Biochemist: The target is the alkyl hydroperoxide reductase AhpD from Desulfovibrionales, possibly just one domain of it, and the binder is a nanobody.

Target sequence: MEPAEKATELFRQMNKNRRDVFKAYQSFTSSIKKGSSIEDKYQSLILIACSILSQCDMCISLHVQNAATHGATKDEIIDAGLLAVAMGGSPRMMYMRHIYEEVDKLFD

Starting nanobody: QLQLVESGGGLVQAGGSLRLSCTASGSVADSGWFRQGPGKEREFVAYILDDGSTLYYADSVKGRFTISRDNAKNTLYLQMNSLKSEDTAVYYCAAKRGYYGGPLVWGKGTRVTVSS

This is the structural model for those sequences.
């Protein structure tokens, strides 16, 4: 199962059996995004970097897809991940493989 | 399983217009269009979020293309005006199912050829 599919299945389970918690979390994150002075494309690129630093493969997949649908180019997506590598070093560089896998699906 | 079917592609002269449609087998959260020109990588064209009013366009199509959706028909549209030869591509519909997001589901594409 692909990382984004795993994330979607997790969200479905939470919405089914912990709906109030899940909806509160979505409302919280939506408020951050809607009130932001940072355009949606750049929010997505920042979240890619955060996902690499957090070593979260499901997060990486979702934020790469969001960046693409918000108009980010393949190169912008890769460079956002590399900024996280500059901060986190080799263990974060290993998670760049998830970025390359996702951009291949989106742009090839 | 969500399925997407594009239509409306064809041959059109430069300066002309064409309207693409994408019909989904069920409700989608957000949706949009990508395209792949001959010998090129697939690229983003336009996207519309689930609120129906948040729109994104590639710089190369801004002002010429308009994305819209009809939720009652589960149909996404791309109105393409002032077409150029560089718009020649296979146009793919892409959507996320349901409220949760998740992986993009892709249509099989519709070919647009812009002749000079």
């Amino acid at each position: 199962m692909e990382p984004a599919e795993k994330a979607t299945e997790l969200f479905r389970q939470m919405n089914k059996n912990r709906r109030d918690v899940f909806k509160a979390y979505q409302s919280f994150t939506s408020s951050i995004k809607k009130g932001s002075s940072i355009e949606d494309k750049y929010q997505s690129l920042i979240l890619i970097a955060c996902s690499i630093l957090s070593q979260c493969d499901m997060c990486i997949s979702l934020h790469v897809q969001n960046a693409a649908t918000h108009g980010a180019t393949k190169d912008e997506i890769i460079d956002a991940g590399l900024l996280a590598v500059a901060m986190g070093g080799s263990p974060r560089m290993m998670y760049m493989r998830h970025i390359y896998e996702e951009v291949d699906k989106l742009f090839d | 399983q969500l399925q997407l079917v594009e239509s409306g592609g064809g041959l059109v002269q430069a300066g002309g217009s064409l309207r693409l449609s994408c019909t989904a087998s069920g409700s989608v959260a957000d949706s949009g269009w990508f395209r792949q020109g001959p010998g090129k990588e697939r690229e983003f064209v336009a996207y519309i979020l689930d609120d129906g009013s948040t729109l994104y366009y590639a710089d190369s199509v801004k002002g010429r293309f308009t994305i819209s959706r009809d939720n009652a028909k589960n149909t996404l549209y791309l109105q393409m005006n002032s077409l150029k030869s560089e718009d020649t591509a296979v146009y793919y519909c892409a959507a996320k199912r349901g409220y949760y997001g998740g992986p993009l589901v892709w249509g099989k594409g519709t070919r647009v050829t812009v002749s000079s």

Where is the binding site?

Structural biologist: It is mostly helical, taking in target residues from A4 to Q26, D40, the stretch from L62 to K74, and the C-terminus. Numbering is sequential along each chain and follows no antibody scheme. All structures and binding effects here are predictions, not experimental measurements. Each trial alters the best design so far, the baseline.

Biochemist: What does Y99W/Y100F do in the nanobody's CDR3 loop?

Structural biologist: Y99 has no consistent partner, while Y100 lies against target F11, R12, N15 and F22 and hydrogen-bonds to N15. The pair scores below the baseline. No reliable pose emerges; losing the Y100 hydroxyl may matter, but either change could be responsible.

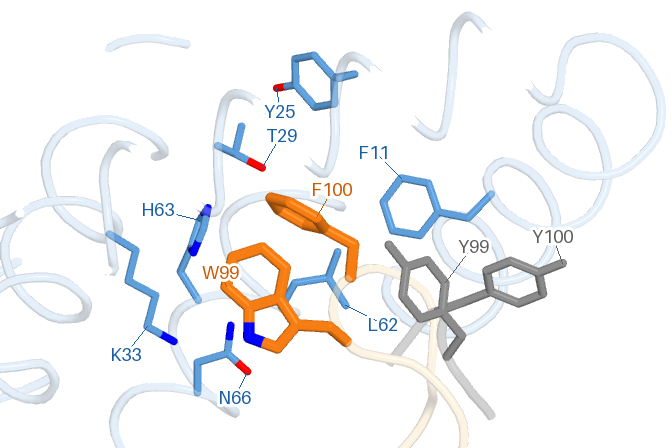
Y99W/Y100F laid onto the earlier pose near target F11, Y25, T29 and L62, with old side chains gray, new ones orange and target residues blue. In every panel, a dashed line is a polar contact in that particular model; the text goes by what most predictions agree on, which may be fewer bonds.

Biochemist: And P103A, further along that loop?

Structural biologist: The proline rests on target A4 and E5. With alanine, predicted affinity increases, and this becomes the baseline. A103 still meets target A4 and adds a backbone hydrogen bond to T8, plausibly because alanine has the amide hydrogen that proline lacks. Binder F34 also gains contact with target T69, and binder Y100 with target T8.

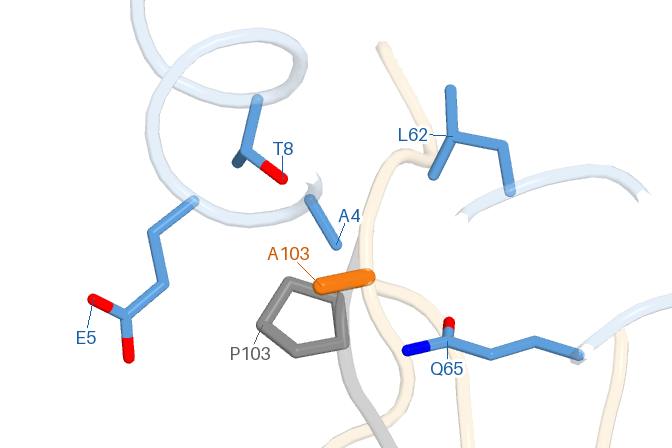
P103A beside target A4, E5, T8, L62 and Q65.

Biochemist: What about an acid, Y100D?

Structural biologist: The tyrosine now spans target T8, F11, R12, N15 and F22. Aspartate is strongly disfavored by the calculation, and the complex cannot be placed with confidence. A short, charged side chain probably covers the two phenylalanines poorly, even with an arginine nearby.

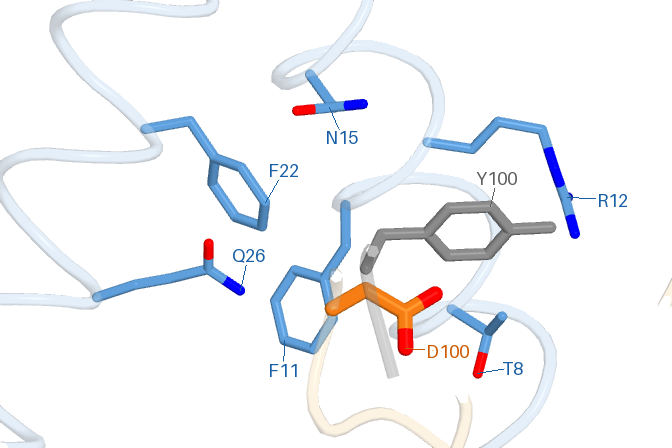
Y100D with target T8, F11, R12, N15 and F22.

Biochemist: How does the neutral Y100Q fare?

Structural biologist: It replaces the same ring on the same patch, and the variant is expected to be a weaker binder. Glutamine retains only target R12. New contacts from binder R42 to target L106 and binder L49 to target H70 apparently cannot offset the lost aromatic packing.

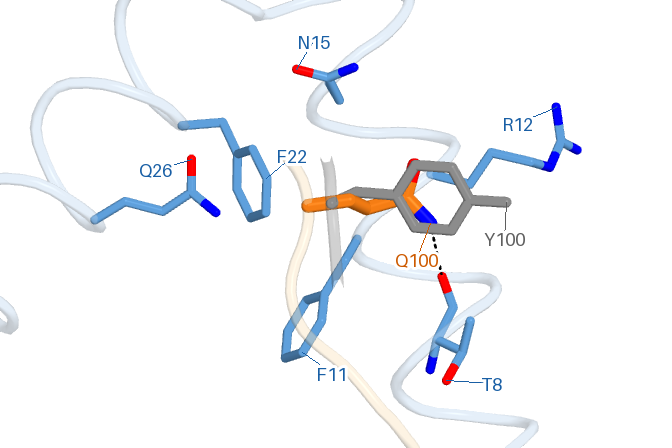
Y100Q with target T8, F11, R12, N15 and F22.

Biochemist: Over in CDR2, what happens with T54Y?

Structural biologist: T54 only grazes target D40. Predicted affinity decreases sharply. There is no dependable pose to inspect, so it is only a guess that the ring is too bulky here.

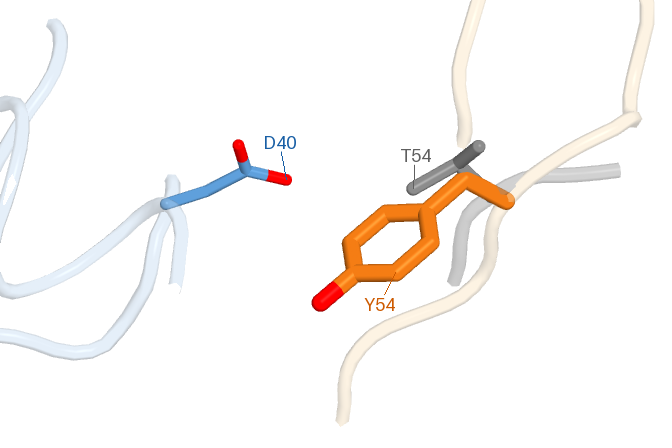
T54Y laid onto the earlier pose beside target D40.

Biochemist: And L104I, near the end of CDR3?

Structural biologist: L104 sits against target T69, and its backbone hydrogen-bonds to target Q65. The isoleucine variant is less likely to bind, by the model, and its placement is uncertain. Branching closer to the backbone may spoil a fit that depends on leucine's shape.

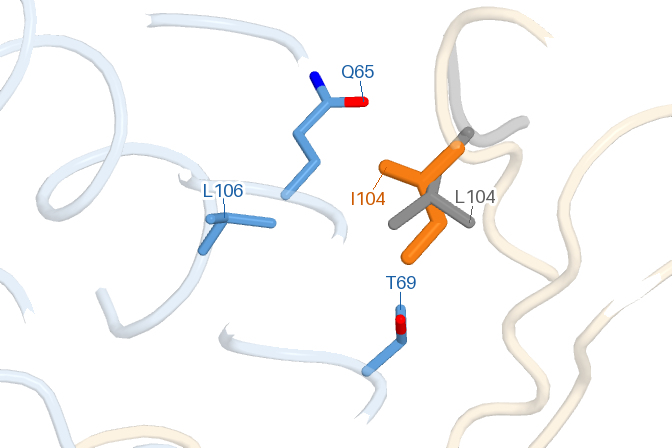
L104I among target Q65, T69 and L106.

Biochemist: What comes of adding a side chain with G101S?

Structural biologist: This CDR3 glycine just brushes target T8. Serine scores far below the baseline and yields no trustworthy pose. So light a contact does not explain the drop; perhaps the loop needs backbone angles that glycine adopts most easily.

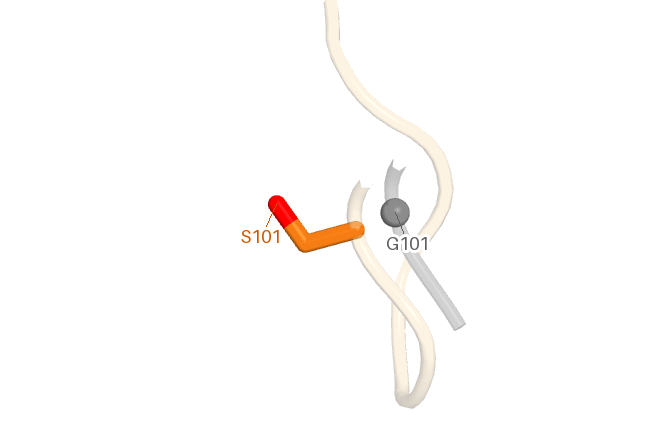
G101S, with no target residue close enough to be drawn.

Biochemist: And next door, G102E?

Structural biologist: G102 lies at the edge of contact with target T8, F11, L62 and Q65. The variant is expected to be a much weaker binder. Its pose is unresolved, but I suspect that this partly hydrophobic space has little room for a charged side chain.

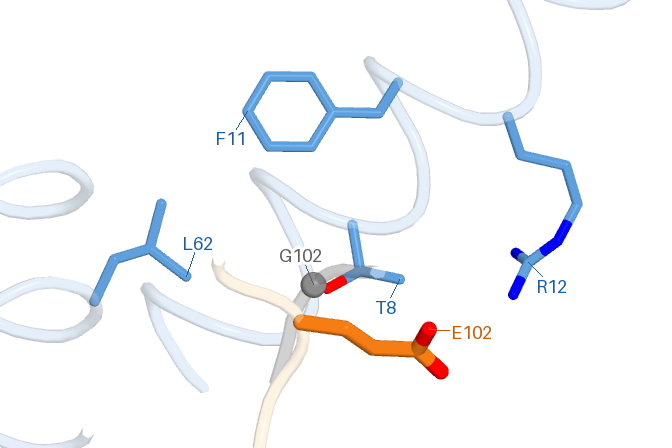
G102E near target T8, F11, R12 and L62.

Biochemist: How does the T54H/Y100S trial go?

Structural biologist: T54 skims target D40, and Y100 covers the patch around target F11 and F22. Together the changes are disfavored by the calculation. Histidine stays marginal at D40, while serine keeps only F22. Lost ring packing is the likelier cause, although the trial does not separate the two.

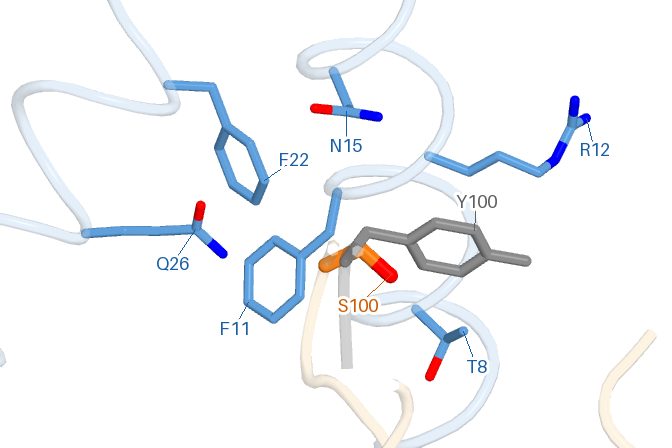
Y100S with target T8, F11, R12, N15 and F22.

Biochemist: What about Y56F/A103S?

Structural biologist: Y56, just past CDR2, lies against target D40 and H70 and hydrogen-bonds to D40. A103 touches target A4 and bonds through its backbone to T8. The variant is much less likely to bind, by the model, and has no convincing pose. Removing the hydroxyl near D40 or adding one near A4 could each be costly.

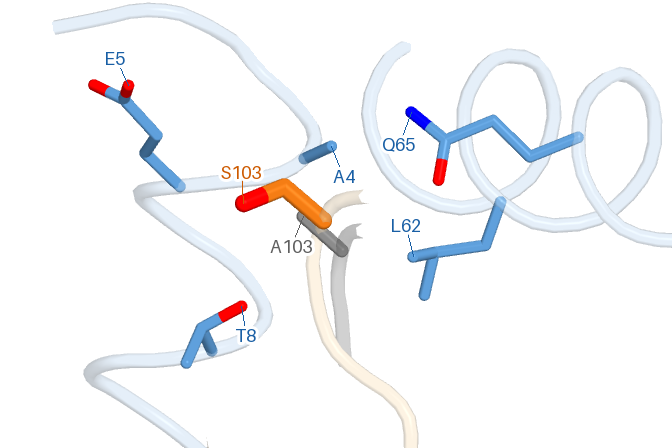
A103S beside target A4, E5, T8, L62 and Q65.

Biochemist: What does D51W do in CDR2?

Structural biologist: D51 makes no lasting contact with the target. Tryptophan scores below the baseline and finds no partner either. Binder Y100 regains its hydrogen bond to target N15 but leaves T8, and binder F34 leaves target T69. The effect seems indirect, and the contacts give no clear cause.

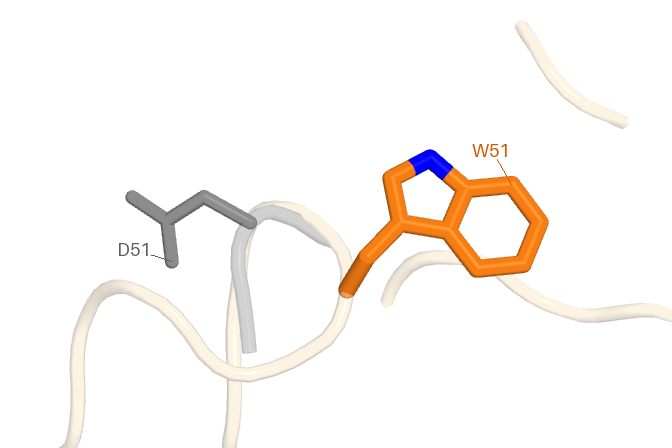
D51W with the old binder laid onto the new pose and no target residue near enough to draw.

Biochemist: And an aromatic at 104, L104Y?

Structural biologist: The leucine, again, meets target T69 and bonds through its backbone to Q65. Predicted affinity decreases steeply, with no reliable pose. Taken with isoleucine, this suggests a position sensitive to both size and shape.

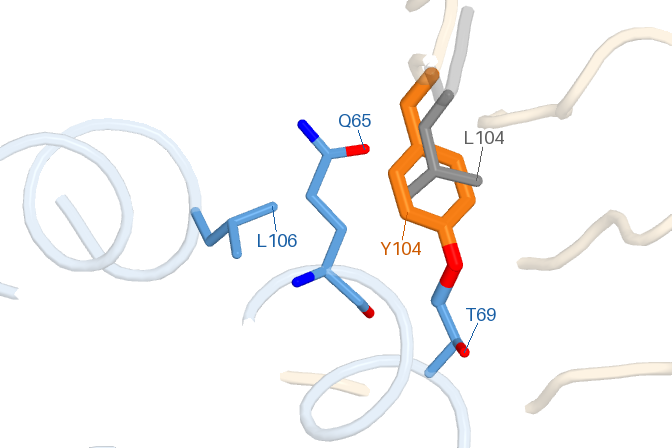
L104Y among target Q65, T69 and L106.

Biochemist: How about Y47D/Y100V?

Structural biologist: Y47, on the strand leading into CDR2, leans on target T69, while Y100 covers the target's F11 and F22 patch. The pair is heavily disfavored by the calculation, and its arrangement is uncertain. Removing both rings probably strips packing from separate parts of the site, though I cannot divide the blame.

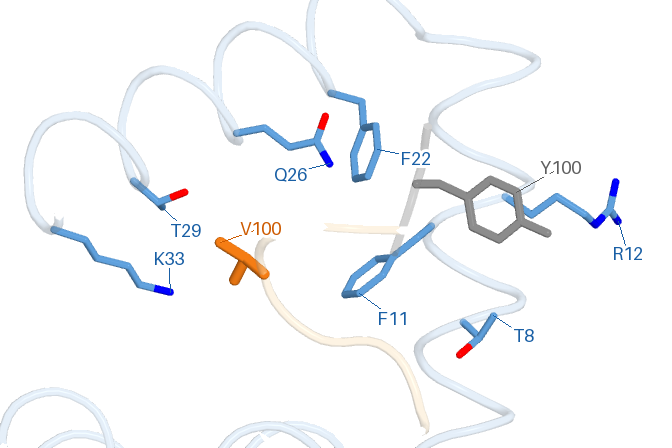
Y100V laid onto the earlier pose near target T8, F11, R12 and F22.

Biochemist: And Y47F by itself?

Structural biologist: That takes only the hydroxyl off the ring lying on target T69. The variant is expected to be a much stronger binder and becomes the baseline, with P103A retained. F47 keeps that contact, binder R97 gains target T8, and binder F34 loses target T69. These shifts hardly explain so large a gain, but phenylalanine may avoid the cost of burying an unpaired hydroxyl.

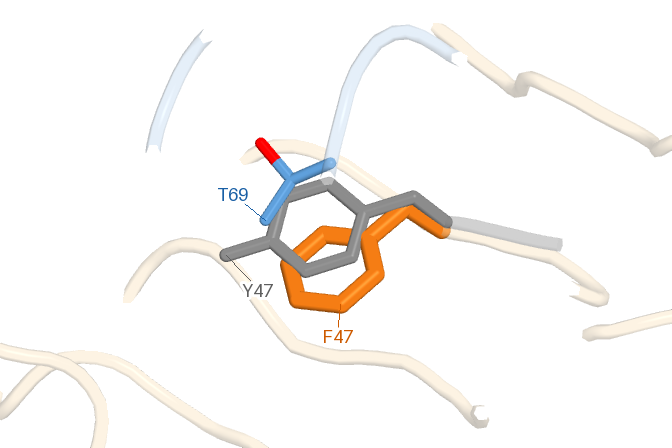
Y47F next to target T69.

Biochemist: What does reversing a CDR3 charge with R97E do?

Structural biologist: R97 now rests on target T8, and in the starting design it lies near the similarly charged target R12. Glutamate scores below the baseline. It does form a salt bridge with R12, but neither it nor binder Y100 holds on to T8. An exposed ion pair may be worth less than that packing.

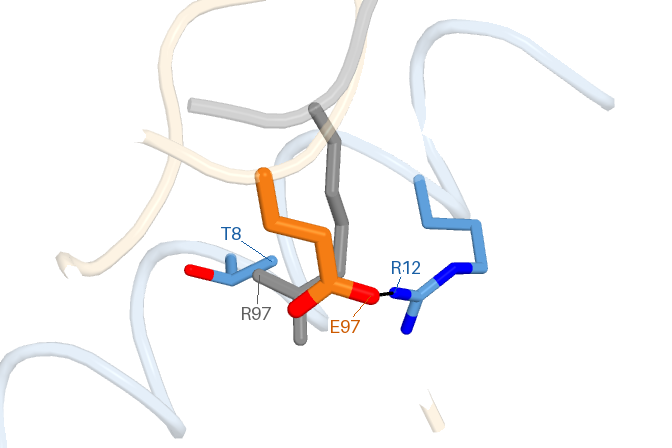
R97E with target T8 and R12.

Biochemist: What about a larger ring, Y100W?

Structural biologist: Tyrosine still contacts target T8, F11, R12, N15 and F22. With tryptophan the nanobody is far less likely to bind, by the model. The new ring keeps F11 and F22 but trades the rest for target Y25, Q26 and T29, hydrogen-bonding to T29. Binder R97 leaves target T8, and binder E41 moves away from the like charge of target D108. The larger ring probably shifts the loop off the target's first helix.

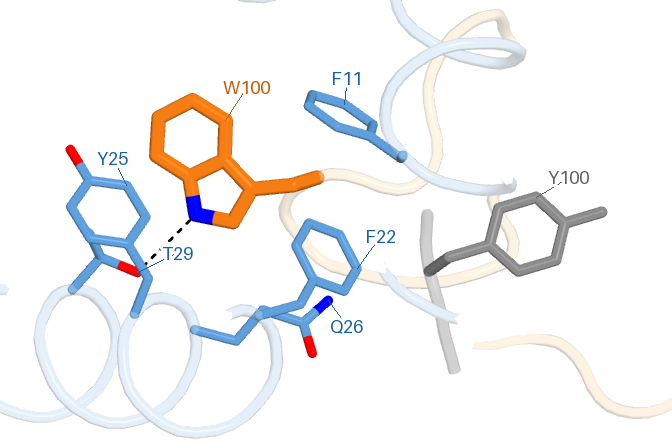
Y100W with the old binder laid onto the new pose, near target F11, F22, Y25, Q26 and T29.

Biochemist: How does L49N/Y99D turn out?

Structural biologist: L49 in CDR2 grazes target D40 and H70, and in this baseline Y99 makes backbone hydrogen bonds to target K23 and Q26. Predicted affinity increases, so both changes are carried forward. N49 has no stable contact, and D99 keeps the bond to K23. Binder F34 recovers target T69, and binder F47 reaches target H70. Aspartate may suit the nearby lysine, or removing leucine may let the framework settle closer; neither change is tested alone.

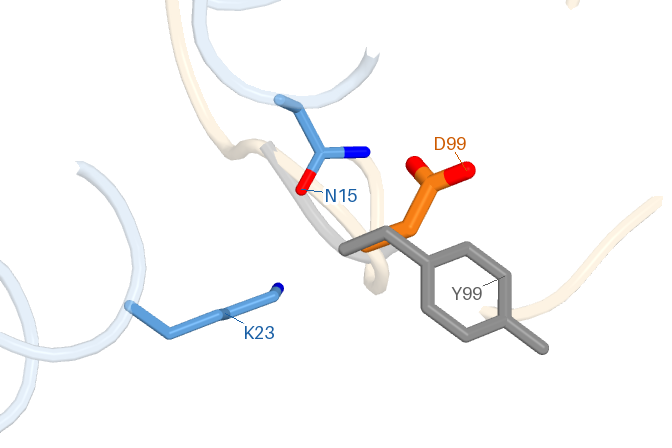
Y99D near target N15 and K23.

Biochemist: And D99S/G102E?

Structural biologist: D99 has that backbone bond to target K23, and G102 lightly touches target T8, F11, L62 and Q65. The combination scores far below the baseline. S99 merely brushes target Q26, and E102 presses on T8. Binder R97 loses T8, and binder R42 loses its hydrogen bond to the backbone of target K105. Since G102E alone is also strongly disfavored, crowding by glutamate is a plausible cause.

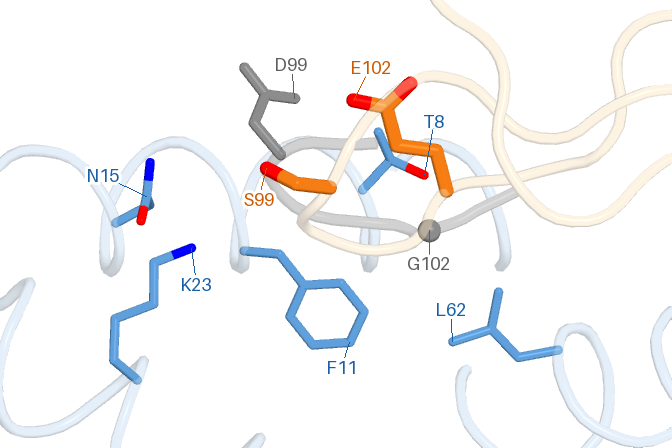
D99S/G102E with target T8, F11, N15, K23 and L62.

Biochemist: Which design is best overall?

Structural biologist: The one carrying Y47F/L49N/Y99D/P103A. It is expected to be a much stronger binder than the start, and its interface is predicted with confidence.

Final nanobody: QLQLVESGGGLVQAGGSLRLSCTASGSVADSGWFRQGPGKEREFVAFINDDGSTLYYADSVKGRFTISRDNAKNTLYLQMNSLKSEDTAVYYCAAKRGDYGGALVWGKGTRVTVSS

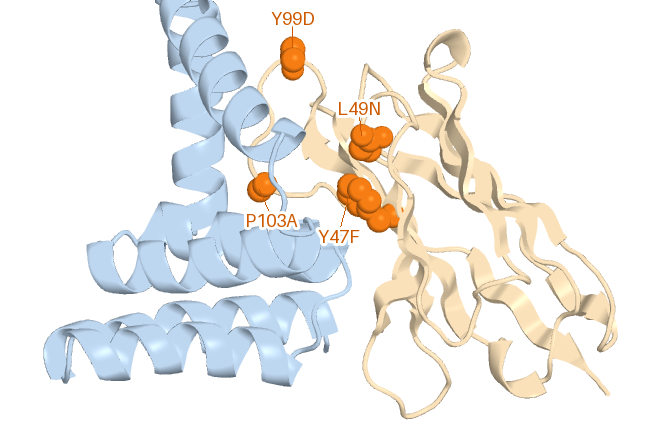
The whole final complex, with the target pale blue, the binder pale orange and the side chains of Y47F/L49N/Y99D/P103A as orange spheres.

Biochemist: So what does this target want from a binder?

Structural biologist: In CDR3, the predictions favor tyrosine at 100 over target F11 and F22, glycines at 101 and 102, alanine at 103 with its backbone bonded to target T8, and leucine at 104 against target Q65 and T69. They also favor phenylalanine at binder position 47 on target T69 and H70, and binder N49 and D99 as a pair.

Around these, binder Y56 hydrogen-bonds to target D40. Other modelled supports go untested: binder E41 pairs with target K74, R42 bonds to the target's C-terminal backbone, K96 bonds to target N66, and binder F34, F44 and W106 add aromatic packing.

The predictions argue against shrinking or enlarging the side chain at 100, replacing either glycine, reshaping 104, or putting large rings at 51 or 54. They also discourage giving up packing around target T8 for a new salt bridge or hydrogen bond.